The binder, a nanobody, covered a patch of strands, neighboring loops and helix edges on the DUF2185 domain-containing protein from Xanthomonadales bacterium.

Target sequence: MSSKPFRLQPEQLRPIVVGYGGGIATDRIMKDGARIGYCYREHPDSAVDSGWRFFAGDESQAYVDDPTHLAYYDLNTIANYDPDIVTVIESGVGEAFERDASGQWVAIKD

Starting nanobody: QVQLVESGGGVVQAGGSLRLSCAASGSGVIIYAEAWYRQAPGNVRRLVAAIEVEDGSTNYEDSVRGRFTISRDNAENTVSLQMNSLKPEDTAIYYCNVVYQPYNSQELLESWGQGTQVTVSS

Predicted starting complex, target first:
Amino acid sequence: MSSKPFRLQPEQLRPIVVGYGGGIATDRIMKDGARIGYCYREHPDSAVDSGWRFFAGDESQAYVDDPTHLAYYDLNTIANYDPDIVTVIESGVGEAFERDASGQWVAIKD
Amino acid sequence: QVQLVESGGGVVQAGGSLRLSCAASGSGVIIYAEAWYRQAPGNVRRLVAAIEVEDGSTNYEDSVRGRFTISRDNAENTVSLQMNSLKPEDTAIYYCNVVYQPYNSQELLESWGQGTQVTVSS
């Protein structure tokens, strides 16, 4: 069980994007305070899963292969950690984004 | 931790009906959504129907739309799947699933039932 605290306390969370389901974020974002640098939307895994997956972008492959470094969260919770996701969360399954040099989301294709 | 108790499976003739029920119990959690999945022999487990607690919105696999109805009793934390006009292709193990959030946690967690067999004979 991870003992590292979340960067925000539950009392700090505000409604930003309510009703968008859940997604996955790494501990780099939720516990270490990194800004989201990469995200994509895949086919949902469960009833509440939006399919969104969020990464700081500096995670090693070994880090992300360890499931203890990722968890599901309400998208509103993730948005409290990085509100800029509001510009991409309406995008469809199969879309992916990274930030450019100015910090703006740029769509990327495989 | 949320515990799930499933009931209602069995054998029925094609065209018949069955009602599955799943009661969720646990303290210190908020139930976020409930769902039914099914797994036919040799296949992966797939979503059949889901219902979100917050707004009551539902989602159905295309092959069951109009025949199956998911519903929830908020007072009893029970989710049901009414299955009408059953076909042999509906034969599978049906699993109850719940998504929940523990108090003082920001994470969403899942629990699964043990599964109940539904067999539709021609």

Numbering runs sequentially along each chain, not by an antibody scheme. The binder's CDR3 lay against target strand residues A71 to Y73 and nearby F6. At a target loop, binder Y32 and V99 touched V48, while binder A50 touched A47 and binder Y37 hydrogen-bonded to its backbone. Structures and outcomes were computed, not measured, so each verdict on binding is a prediction from a modeled interface.

## Mutant 1

The edits were E to M at position 34, Q to P at 106 and L to R at 109. Only Q106, in CDR3, had steady contacts, touching target F6, L13, Y73 and T77 and hydrogen-bonding to Y81 and the L8 backbone. Predicted affinity was about the same, and the starting design stayed. P106 kept only target F6 and Y73, suggesting that the hydrogen bonds were dispensable.

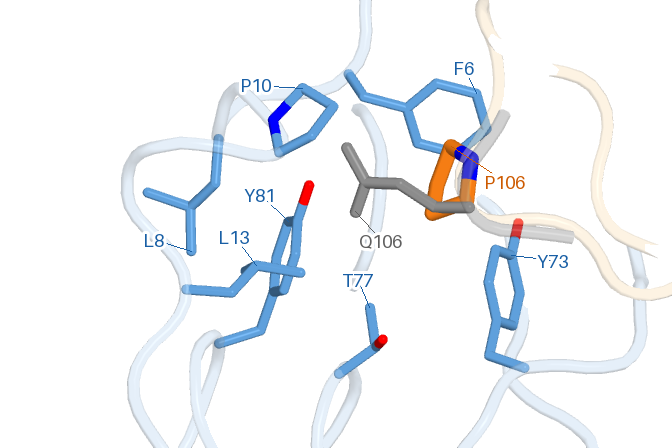
Q to P at position 106, old side chain gray and new orange, with target F6, L8, Y73 and Y81 in blue. In every panel, a dashed line is a polar contact in that particular model; the text goes by what most predictions agree on, which may be fewer bonds.

## Mutant 2

This mutant combined A to G at position 50, E to D at 54 and Q to K at 106. In CDR2, A50 had rested on target A47 and E54 had grazed V18. The calculation strongly disfavored it and gave no reliable pose. Lysine's charge may have suited Q106's largely nonpolar surroundings poorly.

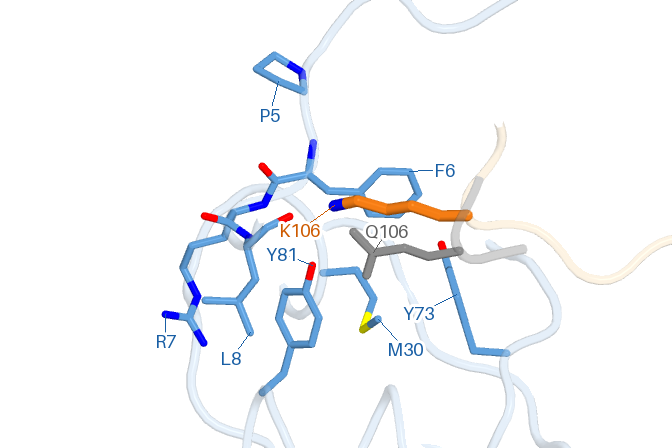
Q to K at position 106, overlaid on the earlier pose, near target F6 and Y73.

## Mutant 3

A to F at position 35 came with L to G at 108. A35 had skimmed target A47; L108 had packed against target Y72 and Y73, with a backbone-to-backbone hydrogen bond to Y72. The predicted loss was large, and placement became uncertain. Glycine could have loosened the backbone pairing, or phenylalanine crowded the target loop.

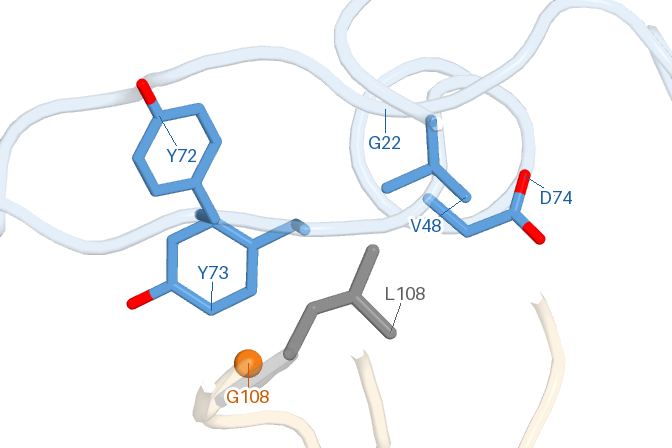
L to G at position 108, overlaid on the earlier pose, beside target Y72 and Y73.

## Mutant 4

The edits were A to P at position 33, E to D at 107 and L to V at 108. A33 had brushed target A47 and V48, E107 had touched target F6, A71 and Y73, and L108 the strand's tyrosines. Predicted affinity was far lower, with no dependable pose. The shorter CDR3 side chains may have lacked reach.

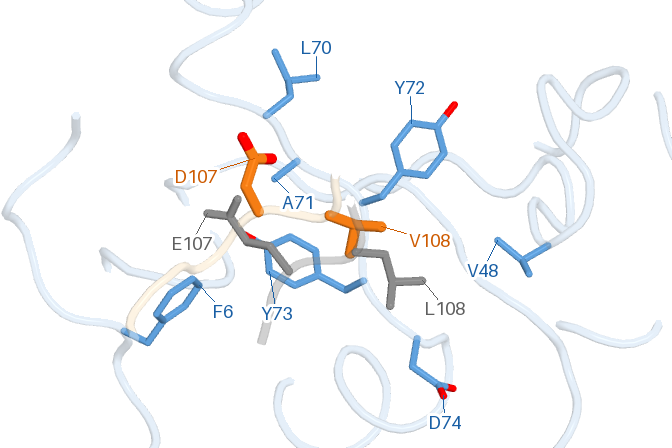
E to D at position 107 and L to V at 108, overlaid on the earlier pose, near target F6, Y72 and Y73.

## Mutant 5

E to D at position 52 and E to L at 110 accompanied Q to Y at 106. The glutamates had only grazed target A47 and S46, respectively, while Q106 had lain against target F6 and Y73. The mutant badly underperformed in silico. No clear pose emerged, perhaps because tyrosine was too bulky.

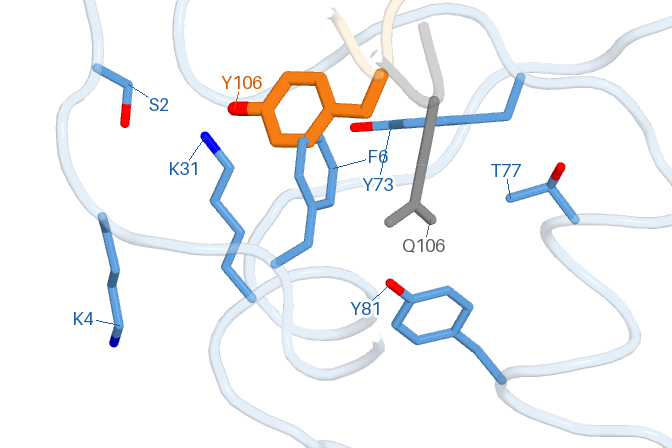
Q to Y at position 106, overlaid on the earlier pose, near target F6, Y73 and Y81.

## Mutant 6

Next came A to Y at position 50, V to Q at 99 and Q to I at 106. A50 and V99 had met target A47 and V48. Binding was predicted to weaken sharply, and the pose was doubtful. Added bulk and polarity may have disturbed the fit against this small nonpolar patch.

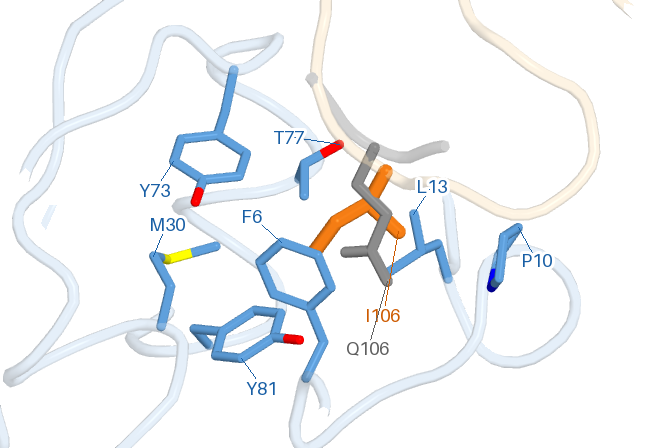
Q to I at position 106, with target F6, L13 and Y73.

## Mutant 7

The edits were V to S at position 99, Q to Y at 106 and E to H at 107. V99 had touched target V48, and the other two shared target F6 and Y73. A large predicted loss followed, without a trustworthy pose. Serine possibly gave up useful hydrophobic contact.

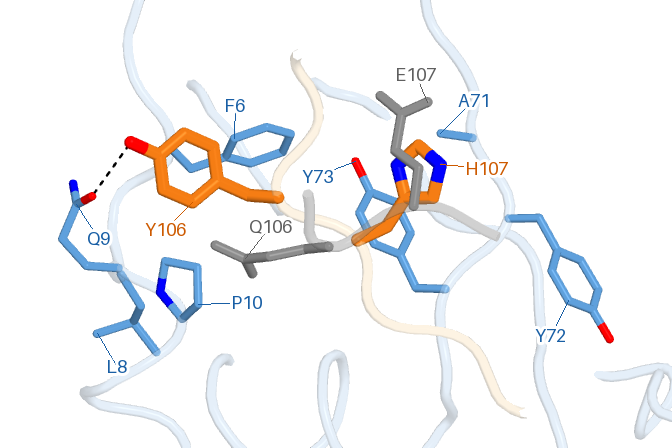
Q to Y at position 106 and E to H at 107, with target F6 and Y73.

## Mutant 8

A to W at position 50, E to I at 107 and L to V at 108 replaced residues touching target A47 and the A71 to Y73 strand. The calculation heavily disfavored the combination and left its placement unresolved. Tryptophan may have been too large beside target A47.

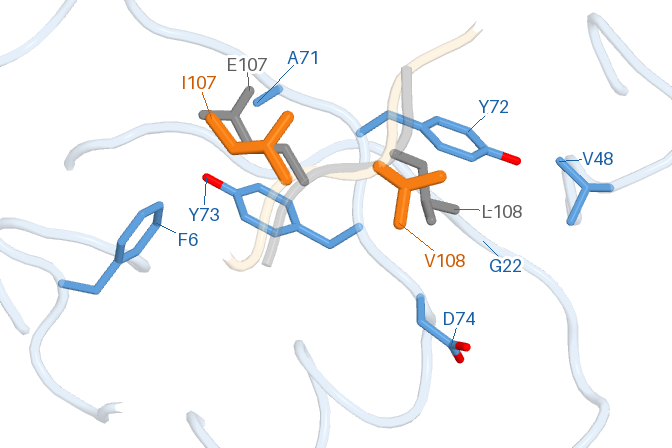
L to V at position 108 and E to I at 107, with target F6, Y72 and Y73.

## Mutant 9

This mutant carried Y to I at position 32, L to V at 108 and E to S at 110. Y32, in CDR1, had leaned on target V48 and L108 on target Y72 and Y73; E110 had grazed target S46. Predicted affinity was much lower, with no reliable pose. Smaller side chains might have thinned packing at both loop and strand.

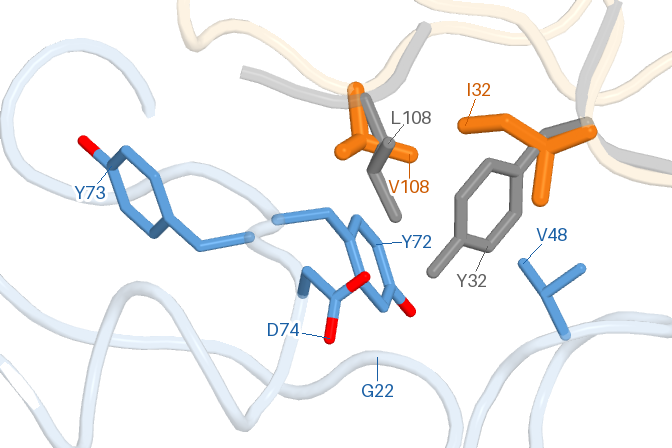
L to V at position 108 and Y to I at 32, overlaid on the earlier pose, near target V48 and Y72.

## Mutant 10

Y to R at position 32, E to Y at 52 and L to V at 108 altered neighbors of target V48, A47 and Y72, respectively. The mutant underperformed greatly in silico, its pose uncertain. Every V108 mutant had fared poorly, hinting at a preference for leucine, though none isolated that edit.

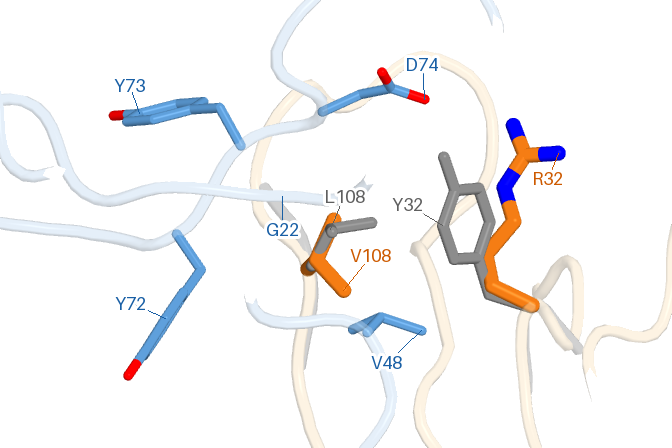
L to V at position 108 and Y to R at 32, overlaid on the earlier pose, near target V48, Y72 and D74.

## Mutant 11

E to A at position 54, which had grazed target V18, joined Q to P at 106, which had hydrogen-bonded to target L8 and Y81. Predicted binding was essentially unchanged, so the starting design remained. A54 made no lasting contact, and P106 again met target F6 and Y73. Proline's rigidity may have offset the lost bonds.

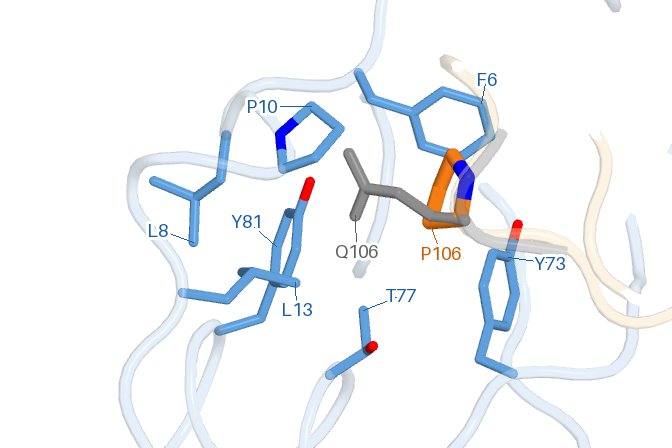
Q to P at position 106, with target F6, L8, Y73 and Y81.

## Mutant 12

The edits were A to L at position 35, Q to V at 106 and E to W at 107. A35 had skimmed target A47, and the CDR3 pair had touched target F6 and Y73. The predicted loss was large. No pose was dependable, so crowding by leucine or tryptophan was only a guess.

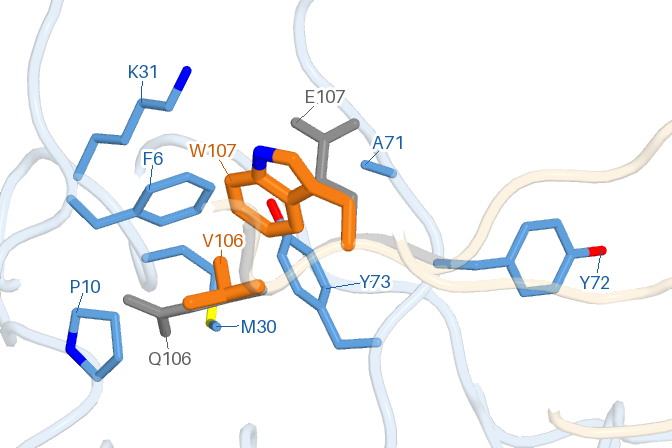
Q to V at position 106 and E to W at 107, overlaid on the earlier pose, near target F6 and Y73.

## Mutant 13

Q to M at position 106 and E to I at 107 replaced the polar pair against target F6 and Y73. Predicted affinity was lower, and placement was unclear. Hydrophobicity alone apparently did not satisfy this aromatic surface.

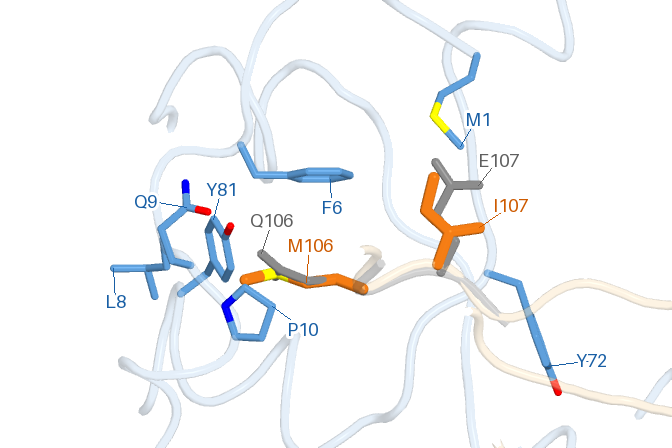
Q to M at position 106 and E to I at 107, with target F6, Y72 and Y81.

## Mutant 14

This mutant combined V to A at position 53, Q to P at 106 and E to V at 107. V53 had no steady contact; the others had touched target F6 and Y73. The calculation favored it, and it became the best design so far.

P106 and V107 both packed against those rings, with V107 also reaching target M1 and A71, while A53 made no steady contact. Elsewhere, binder Y32 gained target D74 and binder L47 gained target A47. Compact nonpolar residues may have seated CDR3 better, but earlier P106 mutants had been neutral, and neither other edit was isolated.

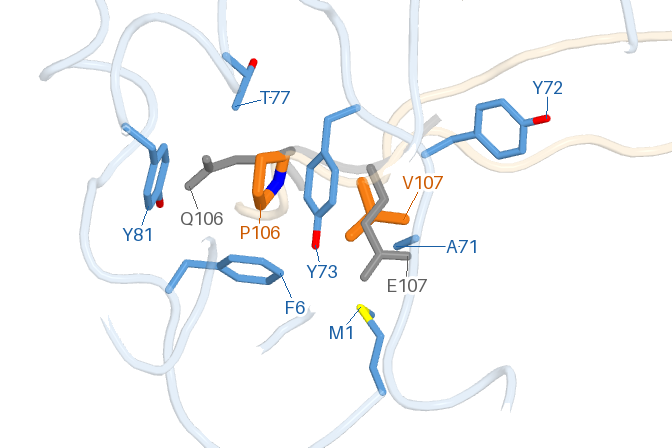
Q to P at position 106 and E to V at 107, with target M1, F6, A71 and Y73.

## Mutant 15

E to M at position 52 and Y to W at 100 were added to mutant 14, where neither old residue steadily touched the target. They were predicted to strengthen binding, and both were carried forward. M52 packed against target V48, plausibly covering it better than a charged glutamate could. W100 had no lasting contact, though an indirect effect remained possible.

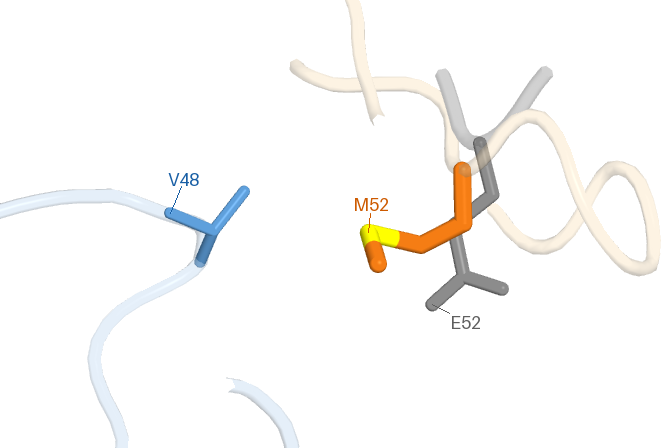
E to M at position 52, with target V48.

## Mutant 16

The edits were Q to L at position 101, which had no steady contact, and V to E at 107, which had touched target F6, A71 and Y73. Predicted affinity held about level, and mutant 15 remained the best design so far. E107 kept only target A71, and L101 gained nothing. Valine therefore seemed inessential, unless L101 compensated indirectly.

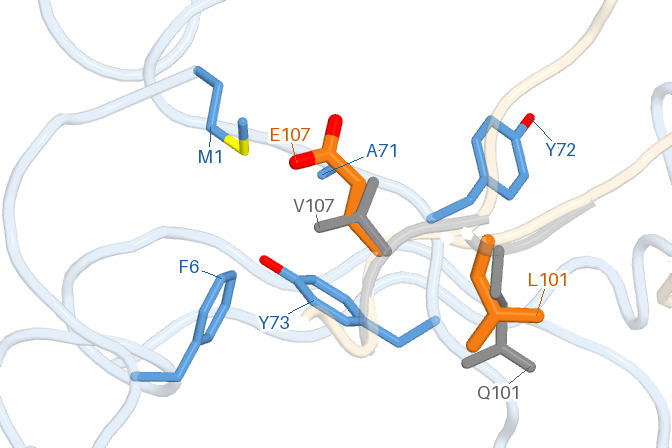
V to E at position 107 and Q to L at 101, with target F6, A71 and Y73.

## Mutant 17

P to R at position 106, V to I at 107 and L to E at 108 changed the stretch lying on target F6, Y72 and Y73. The calculation strongly disfavored the mutant and found no convincing pose. Charges at 106 and 108 probably suited the aromatic surface poorly.

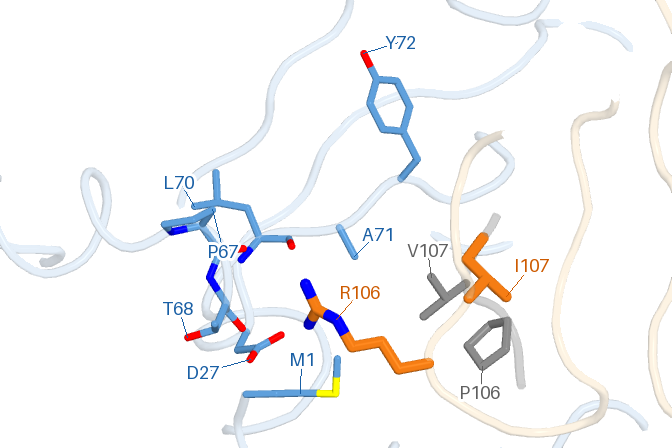
P to R at position 106 and V to I at 107, overlaid on the earlier pose, near target A71 and Y72.

## What the predictions favored

Mutant 15 was the overall best, carrying M52, A53, W100, P106 and V107. Its predicted affinity was far higher than the starting design's, with moderate confidence in the modeled interface.

Final nanobody: QVQLVESGGGVVQAGGSLRLSCAASGSGVIIYAEAWYRQAPGNVRRLVAAIMAEDGSTNYEDSVRGRFTISRDNAENTVSLQMNSLKPEDTAIYYCNVVWQPYNSPVLLESWGQGTQVTVSS

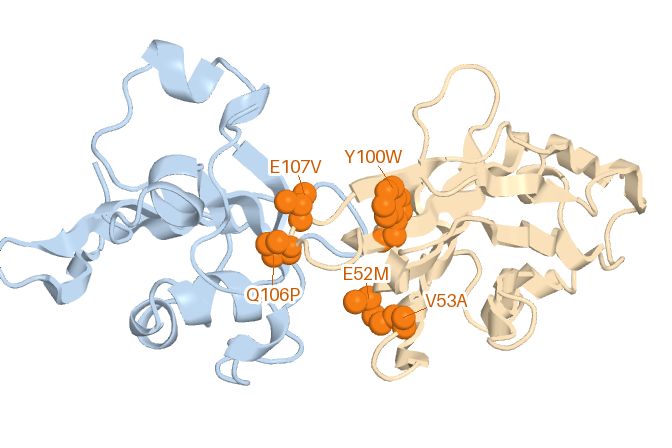
The final complex, target pale blue and binder pale orange, with side chains that differ from the start as orange spheres.

At the target's aromatic patch of F6, Y72 and Y73, the predictions favored binder L108, paired with the Y72 backbone, preceded by compact P106 and V107. Glutamine at 106 and glutamate at 107 were also tolerated.

Around the target loop, they favored nonpolar cover: binder M52, V99 and Y32 on V48, and binder L47 on A47. Binder tyrosines added hydrogen bonds, Y32 to target D74 and Y37 to the target A47 backbone.

They disfavored combinations that replaced binder L108, Y32 or V99, put bulk at 35 or 50, or placed anything tried besides glutamine or proline at 106. Because edits always came in groups, these were patterns to avoid rather than verdicts on single residues.